# Antibody Fv variants against a bacterial DUF1413 domain-containing protein

A helix-borne phenylalanine, flanked by lysines and lying beside a strand, marks the site that this antibody Fv covers on a bacterial DUF1413 domain-containing protein. All structures and binding effects described here are predicted by computation, and none is measured experimentally.

Target sequence: MPVIKISLTEEEYQELESLANSEKMSIQDFIRYKMLSKKNPSIFTPEEAVDRALKKFKRGDEPFTLPDIYGDDWIRLNPRMTGVFGKRFFNHIKTIEKIEYVGMSSDNRRATYKIV

Starting Fv: VH: QVQLVQSGAEVKKPGASVKVSCKASGYTFTDHYIHWVRQAPGQGLEWMGYIDPVDGYTSYHQNFKDRVTMTRDTSISTAYMELSRLRSDDTAVYYCARADVVRRVPTGLGIWGQGTTVTVSS VL: DIVMSQSPSSLSASVGDRVTITCKSSQSLSYNGLDEEFLAWYQQKPGKSPKLLIYWASTRASGVPDRFSGSGSGTDFTLTISSLQPEDFATYYCQQVGEGWTFGQGTKLEIK

A model of the two together, with the target as the first chain:
Amino acid sequence: MPVIKISLTEEEYQELESLANSEKMSIQDFIRYKMLSKKNPSIFTPEEAVDRALKKFKRGDEPFTLPDIYGDDWIRLNPRMTGVFGKRFFNHIKTIEKIEYVGMSSDNRRATYKIV
Amino acid sequence: QVQLVQSGAEVKKPGASVKVSCKASGYTFTDHYIHWVRQAPGQGLEWMGYIDPVDGYTSYHQNFKDRVTMTRDTSISTAYMELSRLRSDDTAVYYCARADVVRRVPTGLGIWGQGTTVTVSS
Amino acid sequence: DIVMSQSPSSLSASVGDRVTITCKSSQSLSYNGLDEEFLAWYQQKPGKSPKLLIYWASTRASGVPDRFSGSGSGTDFTLTISSLQPEDFATYYCQQVGEGWTFGQGTKLEIK
């Protein structure tokens, strides 16, 4: 893996550290995120998640998570954006009558949902 | 109008089983999870688990997982909780309760049955 | 799983007093990616079923008097009765509504 070295003044380092901390990232991750202009694949929208869920699950099935909805495609989502997408989906289901939040998963890490 | 009505009091011996019923009325039975909560004399509320009445999916608290069975009969809008291998410390009032939702997000247990007293004595 | 701890275990107060009951969870109830605080409060009078007072930490259930309010986030939550009435003597329970739906051990409120 290629490595790039950059010399920074103390002031520049402190500024970058402050900016990275406000985004809850390491300096290296922040630089990569800002410089590489990465975007999530177009499949990560609340509407697409609903479509996938309705095709994959039915009323009465065990509660499911966003990773369950996306299967193998889930790894294509930038890991730093999983919380943002989770929140968008959670708020979207409040505006439709098809999917309901059930509670957190048994490991207390992910929201679970059911078909209504 | 919305109500949960439970079966009557039970007296059991240690080692027996008890099955409490909870009949729902005034709403579509399959639209809401049914929870079971117990309260020993002079003690607090203890959550036991819930059932999805659509196809019987259950989630049990760890303390009850190997002794409790929750079922339902959708044709008569009735949920059931069965507790096996009863001990004297299972003496309690057993409640069923309906989980309420607002905008597809749970709020809490908004509708409660009247409770069923189960006494386990030698 | 998530342990809910209430304090005090009991208290005595006079009609008209402001009363505060606290509830602490062993884990945050502010789940990342969700807006609500998944904490409910119940009132239970002797010989009666519990009654839902507050949900999502601060939203009053329908028909609950304005003197009842809830606040808090994360792991620390409070129920406040701003002007205690004679009918408010009861036991109060908090409950986490995330995973495992566990209750606090209760707070008994006695009127002096």
């Amino acid at each position: 893996m290629p490595v790039i070295k950059i010399s920074l003044t103390e002031e520049e380092y402190q500024e970058l550290e402050s900016l990275a901390n406000s985004e809850k990232m390491s300096i290296q991750d922040f630089i990569r995120y800002k410089m590489l202009s990465k975007k999530n694949p177009s499949i990560f929208t609340p509407e697409e998640a609903v479509d996938r869920a309705l095709k994959k699950f039915k009323r009465g099935d065990e509660p499911f998570t966003l990773p369950d909805i996306y299967g193998d495609d889930w790894i294509r989502l930038n890991p730093r954006m999983t919380g943002v997408f989770g929140k968008r989906f959670f708020n979207h289901i409040k505006t439709i009558e098809k999917i309901e939040y059930v509670g957190m998963s048994s490991d207390n890490r992910r929201a679970t949902y059911k078909i209504v | 109008q919305v109500q949960l009505v439970q079966s009557g009091a039970e007296v059991k011996k240690p080692g027996a089983s008890v099955k409490v019923s909870c009949k729902a009325s005034g709403y579509t039975f399959t639209d809401h999870y049914i929870h079971w909560v117990r309260q020993a004399p002079g003690q607090g509320l203890e959550w036991m688990g819930y059932i999805d009445p659509v196809d019987g999916y259950t989630s049990y608290h760890q303390n009850f997982k190997d002794r409790v069975t929750m079922t339902r009969d959708t044709s008569i809008s009735t949920a059931y909780m069965e507790l096996s291998r009863l001990r004297s410390d299972d003496t309690a009032v057993y409640y069923c309760a309906r989980a309420d939702v607002v905008r597809r997000v749970p709020t809490g247990l908004g509708i409660w049955g009247q409770g069923t007293t189960v006494t386990v004595s030698s | 799983d998530i342990v809910m701890s209430q304090s005090p275990s009991s208290l005595s107060a006079s009609v008209g007093d402001r009363v505060t009951i606290t509830c602490k969870s062993s884990q945050s109830l502010s789940y990342n990616g969700l807006d609500e605080e998944f904490l409910a409060w119940y009132q239970q009078k002797p010989g009666k079923s519990p009654k839902l007072l507050i949900y999502w930490a601060s939203t009053r259930a329908s028909g609950v008097p304005d003197r009842f309010s809830g606040s808090g986030s994360g792991t620390d939550f409070t129920l406040t009765i701003s002007s205690l009435q004679p009918e408010d003597f009861a036991t109060y329970y908090c409950q986490q509504v995330g995973e495992g739906w566990t209750f606090g051990q209760g707070t008994k409120l006695e009127i002096k």

Residues are numbered sequentially along each chain, not by an antibody scheme. The target's phenylalanine is F90, its flanking lysines are K87 and K94, and the strand includes E100 to M104. A target loop, R59 to P63, forms another part of the site. Each round compares a mutation with the template, meaning the best design so far.

## 1. Light-chain G98F

Light-chain G98, in CDR-L3, makes a backbone-to-backbone hydrogen bond with target M104. Replacing it with phenylalanine is predicted to boost binding, and the variant becomes the template.

The hydrogen bond persists, and the new ring rests against M104, probably supplying nonpolar contact that glycine cannot. CDR-L1 also adjusts: light-chain Y31 gains target F90 and A111, light-chain N32 bonds to the backbone of target G83, and light-chain L34 leaves target Y101.

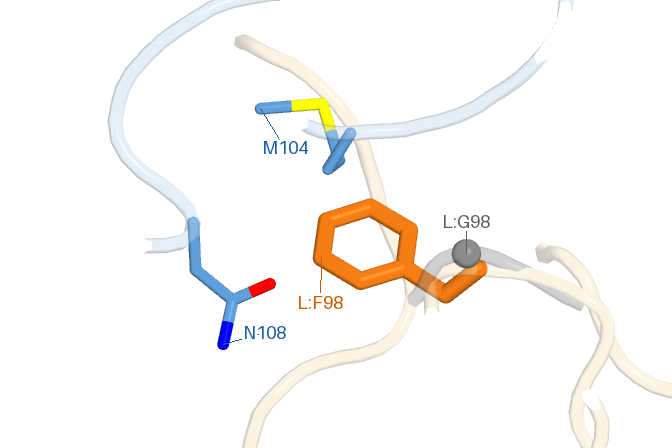
Light-chain G98F near target M104 and N108, with the old side chain in gray, the new one in orange and target residues in blue. Here and below, any dashes link polar atoms that lie close in one sampled model; only those that persist from model to model count as bonds in the text.

## 2. Heavy-chain V105T

Threonine replaces heavy-chain V105, a CDR-H3 residue lying against target F90 and K94. Predicted affinity is much lower, so the template stands.

The variant cannot be placed reliably on the target. Because threonine is close to valine in shape, the likely problem is polarity: a hydroxyl takes the place of a methyl beside an aromatic ring and the hydrocarbon stem of a lysine.

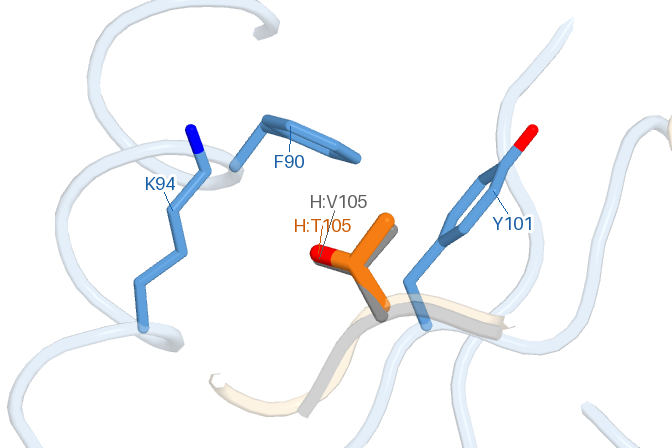
Heavy-chain V105T laid onto the template's pose, with target F90, K94 and Y101.

## 3. Light-chain N32D

Light-chain N32, hydrogen-bonded to the backbone of target G83, becomes aspartate. The mutation is predicted to be harmful and is not kept.

The G83 bond disappears, and the aspartate only grazes target K87. Asparagine can donate a hydrogen bond whereas charged aspartate cannot, which may matter more here than attraction to a nearby lysine.

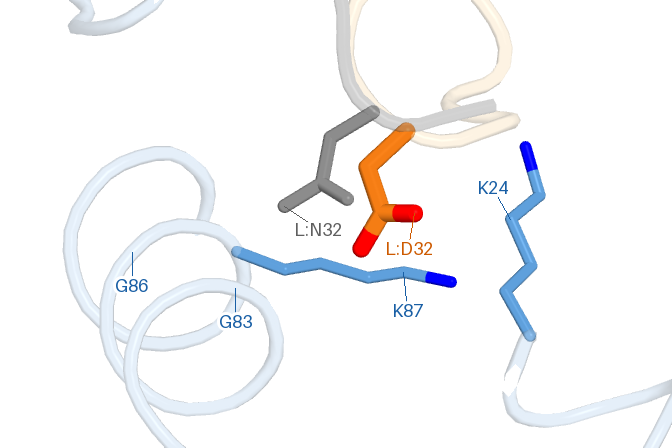
Light-chain N32D with target G83, G86 and K87.

## 4. Heavy-chain P106R

This round puts arginine in place of heavy-chain P106, which sits against Y101 and V102 of the target strand. The variant is a far poorer predicted binder, and proline stays.

No dependable complex emerges, so the new contacts are unknown. Proline plausibly holds CDR-H3 in shape while offering a compact nonpolar surface, and a long, charged arginine is ill suited to either role.

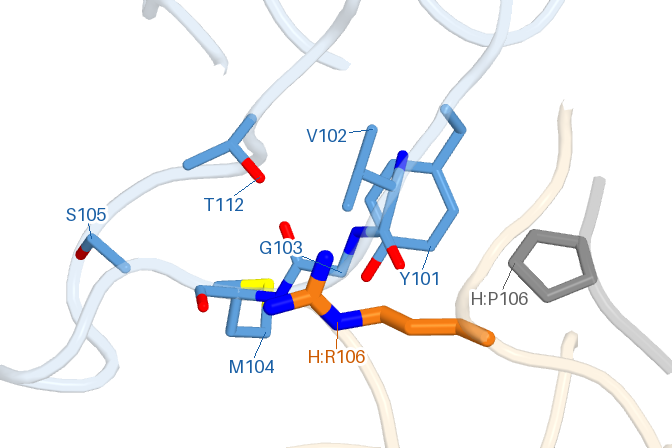
Heavy-chain P106R superimposed on the template's pose, beside target Y101 through S105.

## 5. Light-chain Y31L

Light-chain Y31 spans target F90, M104 and A111, linking the helix to the strands. Leucine here is predicted to diminish binding sharply, leaving the template as it is.

The modelled arrangement is too uncertain to assign contacts. Hydrophobicity alone seems insufficient, and the patch may need the reach and flat face of an aromatic ring.

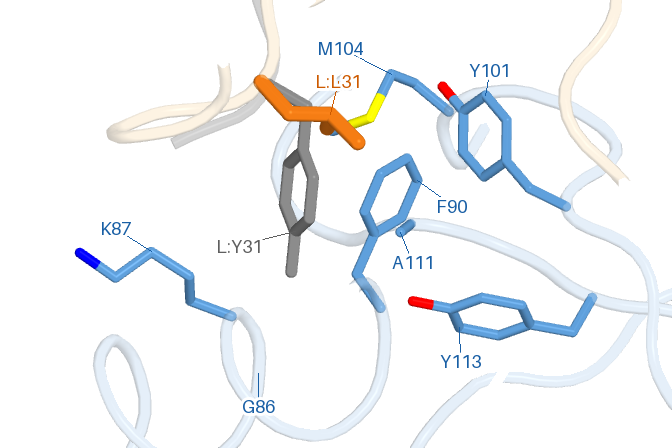
Light-chain Y31L among target residues including F90, M104 and A111.

## 6. Light-chain F38M

Methionine is tried at light-chain F38, whose ring touches target Y101. Predicted binding is reduced, and phenylalanine is retained.

Methionine still reaches Y101. Elsewhere, light-chain E36 loses contact with target F90, and heavy-chain R104 trades target V116 for K94. A rigid ring may support this aromatic region better than a flexible side chain does.

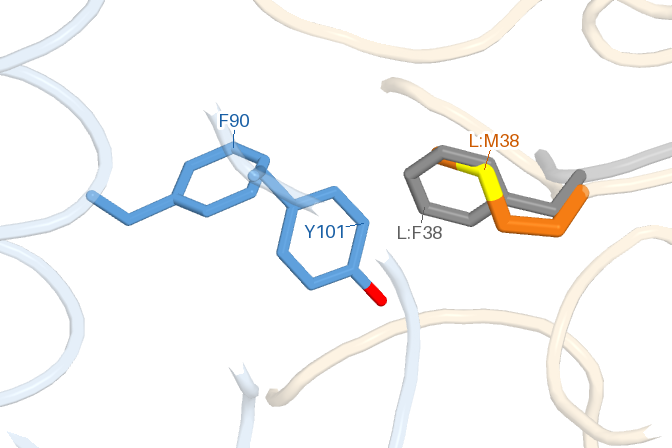
Light-chain F38M beside target F90 and Y101.

## 7. Heavy-chain Y57R

In CDR-H2, heavy-chain Y57 lies against target loop residues E62 and P63. With arginine in its place, predicted affinity is higher, and the mutation joins the template.

The arginine contacts P63 but forms no steady salt bridge in this model. Contacts also lapse between heavy-chain Y33 and target K114, light-chain Q27 and target N108, and light-chain E99 and target M104. These changes do not explain the gain, although the acidic loop may prefer a more polar neighbor to an aromatic ring.

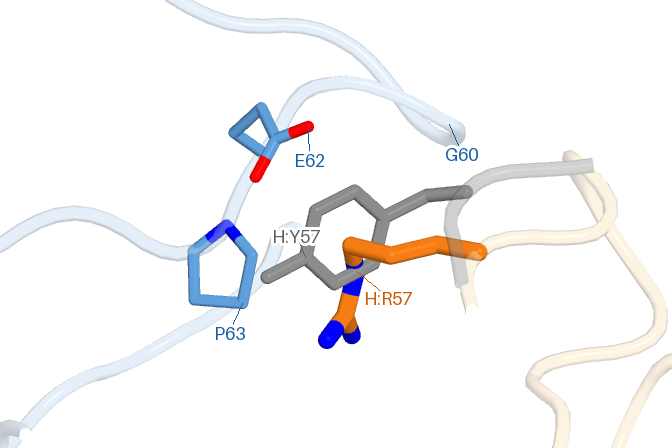
Heavy-chain Y57R with target G60, E62 and P63.

## 8. Heavy-chain D55N

Heavy-chain D55, only in glancing contact with target G60, changes to asparagine. This is predicted to be helpful and is carried forward.

The asparagine settles against G60 and hydrogen-bonds to its backbone. The amide probably helps by providing a donor, and it also removes a negative charge near target D61 and E62. As in round 3, asparagine is favored over aspartate next to the target's backbone.

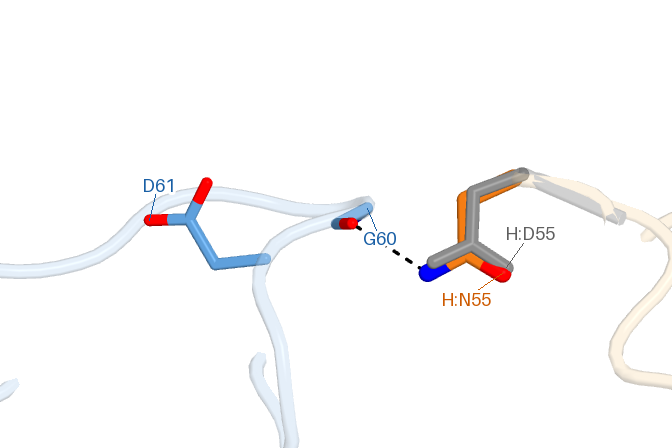
Heavy-chain D55N next to target G60 and D61.

## 9. Heavy-chain R104G

Heavy-chain R104 stretches across target E97, I99, E100 and V116, with a salt bridge to E100 and a main-chain hydrogen bond to target Y101. Cutting it back to glycine gives a poorer predicted binder, which is set aside.

Only the main-chain bond to Y101 survives. The cost most likely reflects the loss of both the charge pairing and the broad side-chain contact.

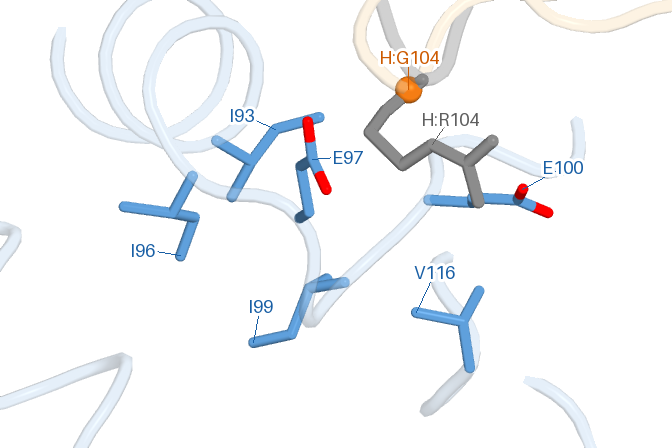
Heavy-chain R104G with target residues including E97, I99, E100 and V116.

## 10. Light-chain F98Y

Tyrosine adds a hydroxyl to light-chain F98, which meets target M104 through both ring and backbone. Predicted binding is essentially unchanged, and the template keeps phenylalanine.

Tyrosine preserves both interactions, suggesting that the ring is the useful part. Light-chain Q27 and N32 gain hydrogen bonds to target N108 and K87, respectively, while heavy-chain R103 leaves target K94, with no evident net effect.

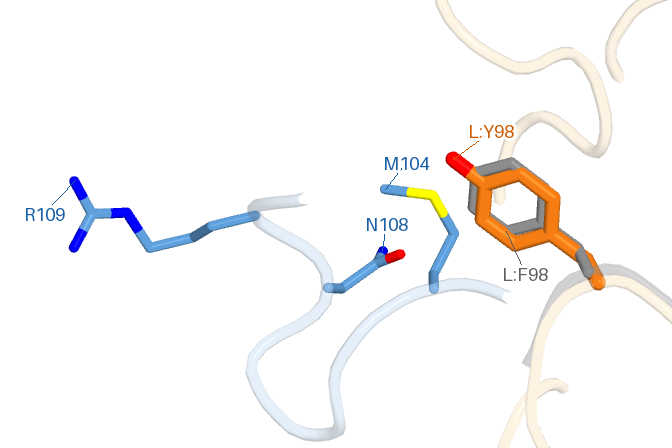
Light-chain F98Y near target M104, N108 and R109.

## 11. Heavy-chain R104Y

Heavy-chain R104, paired with target E100 and touching the residues around it, now becomes tyrosine. Predicted binding is greatly reduced, so arginine remains.

The Fv no longer finds a convincing position on the target. Glycine also lacks the charge yet costs less, so the missing salt bridge is unlikely to be the whole cause. A bulky ring may fit badly enough to disturb the backbone bond to target Y101, which glycine preserves.

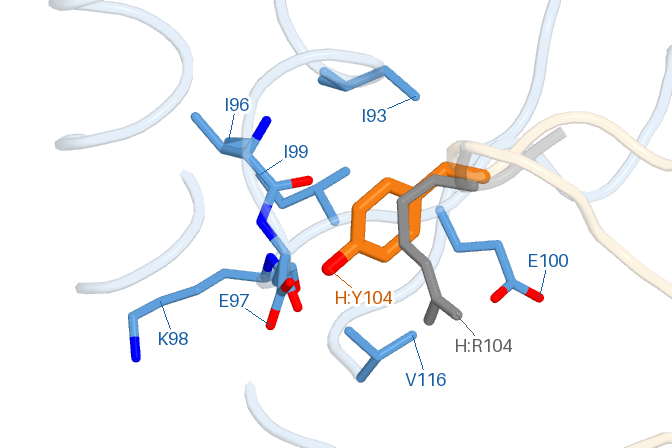
Heavy-chain R104Y laid onto the template's pose, near target I93, E97, I99 and E100.

## 12. Light-chain Q27E

Light-chain Q27 has no persistent target contact in the current template. Its mutation to glutamate is predicted to be harmless, but offers no advantage and is not adopted.

Glutamate likewise finds no steady partner, although the backbone of light-chain N32 gains a hydrogen bond to target K87. The position seems too peripheral for the added charge to matter.

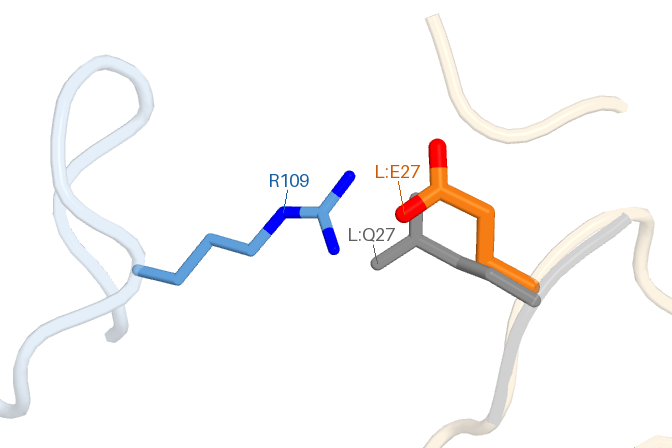
Light-chain Q27E and target R109.

## 13. Light-chain E36I

Isoleucine replaces light-chain E36, which leans on target F90 and forms a salt bridge with target K94. The mutation is predicted to diminish binding and is dropped.

Contact with F90 remains, but the salt bridge is gone. A more hydrophobic side chain apparently cannot make up for the lost pairing with the lysine.

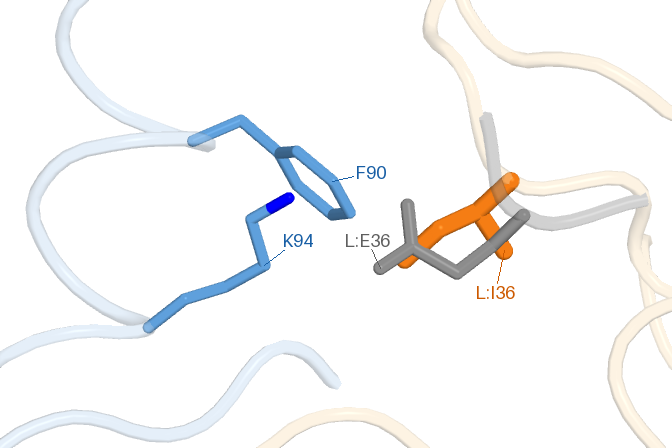
Light-chain E36I beside target F90 and K94.

## 14. Heavy-chain Y33F

In the current template, heavy-chain Y33 of CDR-H1 touches target V102 and, once again, K114. Removing its hydroxyl leaves predicted affinity about the same, and tyrosine is kept.

Phenylalanine holds on to V102 but not K114, and the bond from light-chain N32 to target K87 appears here too. The hydroxyl seems to contribute little.

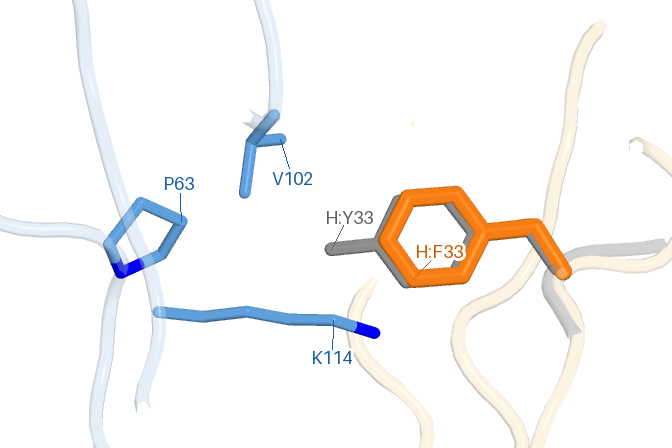
Heavy-chain Y33F with target P63, V102 and K114.

## 15. Heavy-chain Y33M

Methionine next replaces the whole ring of heavy-chain Y33 beside target V102 and K114. Predicted binding is about unchanged, and the template stays the same.

Methionine merely brushes K114, while heavy-chain D52 forms a salt bridge with that lysine and light-chain N32 again bonds to target K87. These contacts may compensate, or the ring may simply matter little.

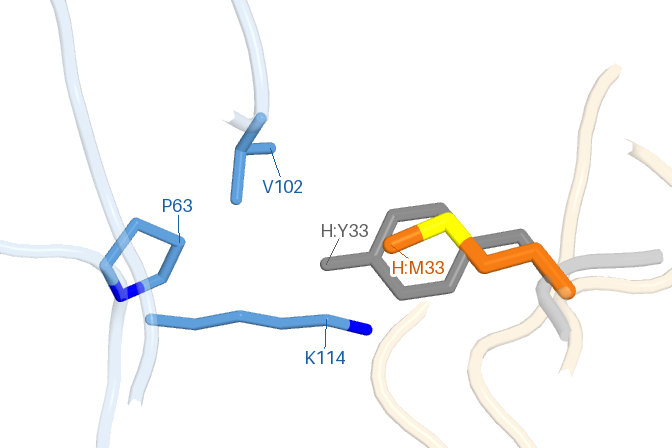
Heavy-chain Y33M near target P63, V102 and K114.

## 16. Heavy-chain R57S

Heavy-chain R57 now lies along target E62 and P63 and has a salt bridge to E62. Shortening it to serine is predicted to be harmless, though no better, so arginine stays.

Serine hydrogen-bonds to E62, and heavy-chain R103 loses contact with target K94. A positive charge thus appears unnecessary here, and the gain in round 7 may owe more to exchanging tyrosine for a nonaromatic polar residue.

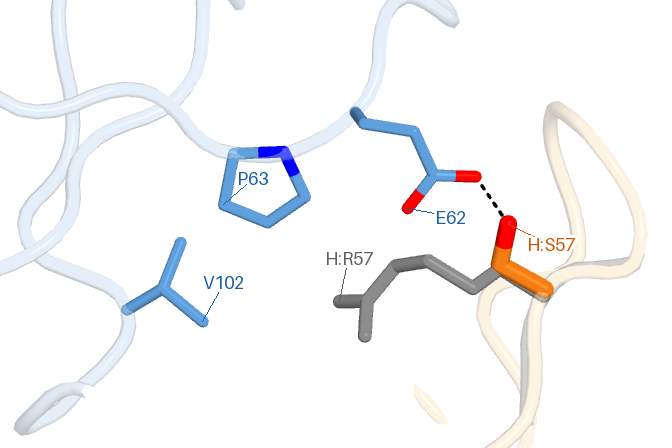
Heavy-chain R57S with target E62, P63 and V102.

## The final design and what the target favors

The best design is the template from round 8, combining light-chain G98F with heavy-chain Y57R+D55N. It is a far better predicted binder than the starting Fv, although confidence in its modelled interface is moderate.

Final Fv: VH: QVQLVQSGAEVKKPGASVKVSCKASGYTFTDHYIHWVRQAPGQGLEWMGYIDPVNGRTSYHQNFKDRVTMTRDTSISTAYMELSRLRSDDTAVYYCARADVVRRVPTGLGIWGQGTTVTVSS VL: DIVMSQSPSSLSASVGDRVTITCKSSQSLSYNGLDEEFLAWYQQKPGKSPKLLIYWASTRASGVPDRFSGSGSGTDFTLTISSLQPEDFATYYCQQVFEGWTFGQGTKLEIK

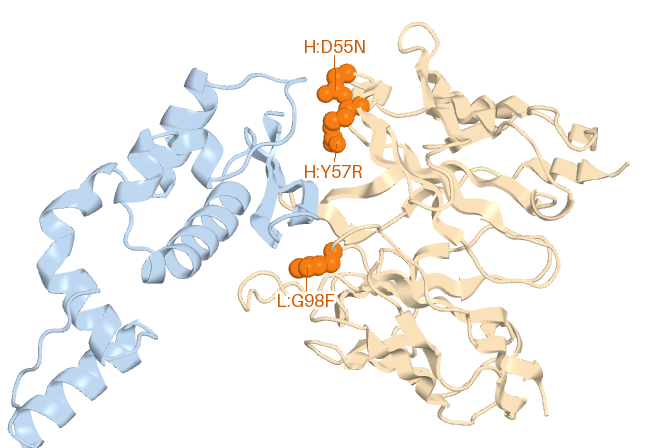
The whole final complex, with the target in pale blue, the Fv in pale orange and the side chains that differ from the start as orange spheres.

The predictions favor a closely fitted nonpolar center over target F90, Y101 and M104. It is carried by valine and proline at heavy-chain 105 and 106, and by aromatic rings at light-chain 31, 38 and 98, the last accepting phenylalanine or tyrosine. Around this center they favor complementary charges, with heavy-chain R104 facing target E100 and light-chain E36 facing target K94.

Where the target offers backbone, at G60 and G83, the models prefer asparagine to aspartate at heavy-chain 55 and light-chain 32. Heavy-chain 57 does about equally well with arginine or serine, while heavy-chain 33 and light-chain 27 tolerate the mutations tried.

The changes most worth avoiding, by these predictions, are a polar replacement for heavy-chain V105, a long charged one for heavy-chain P106, a bulky ring at heavy-chain 104, and loss of the ring at light-chain 31.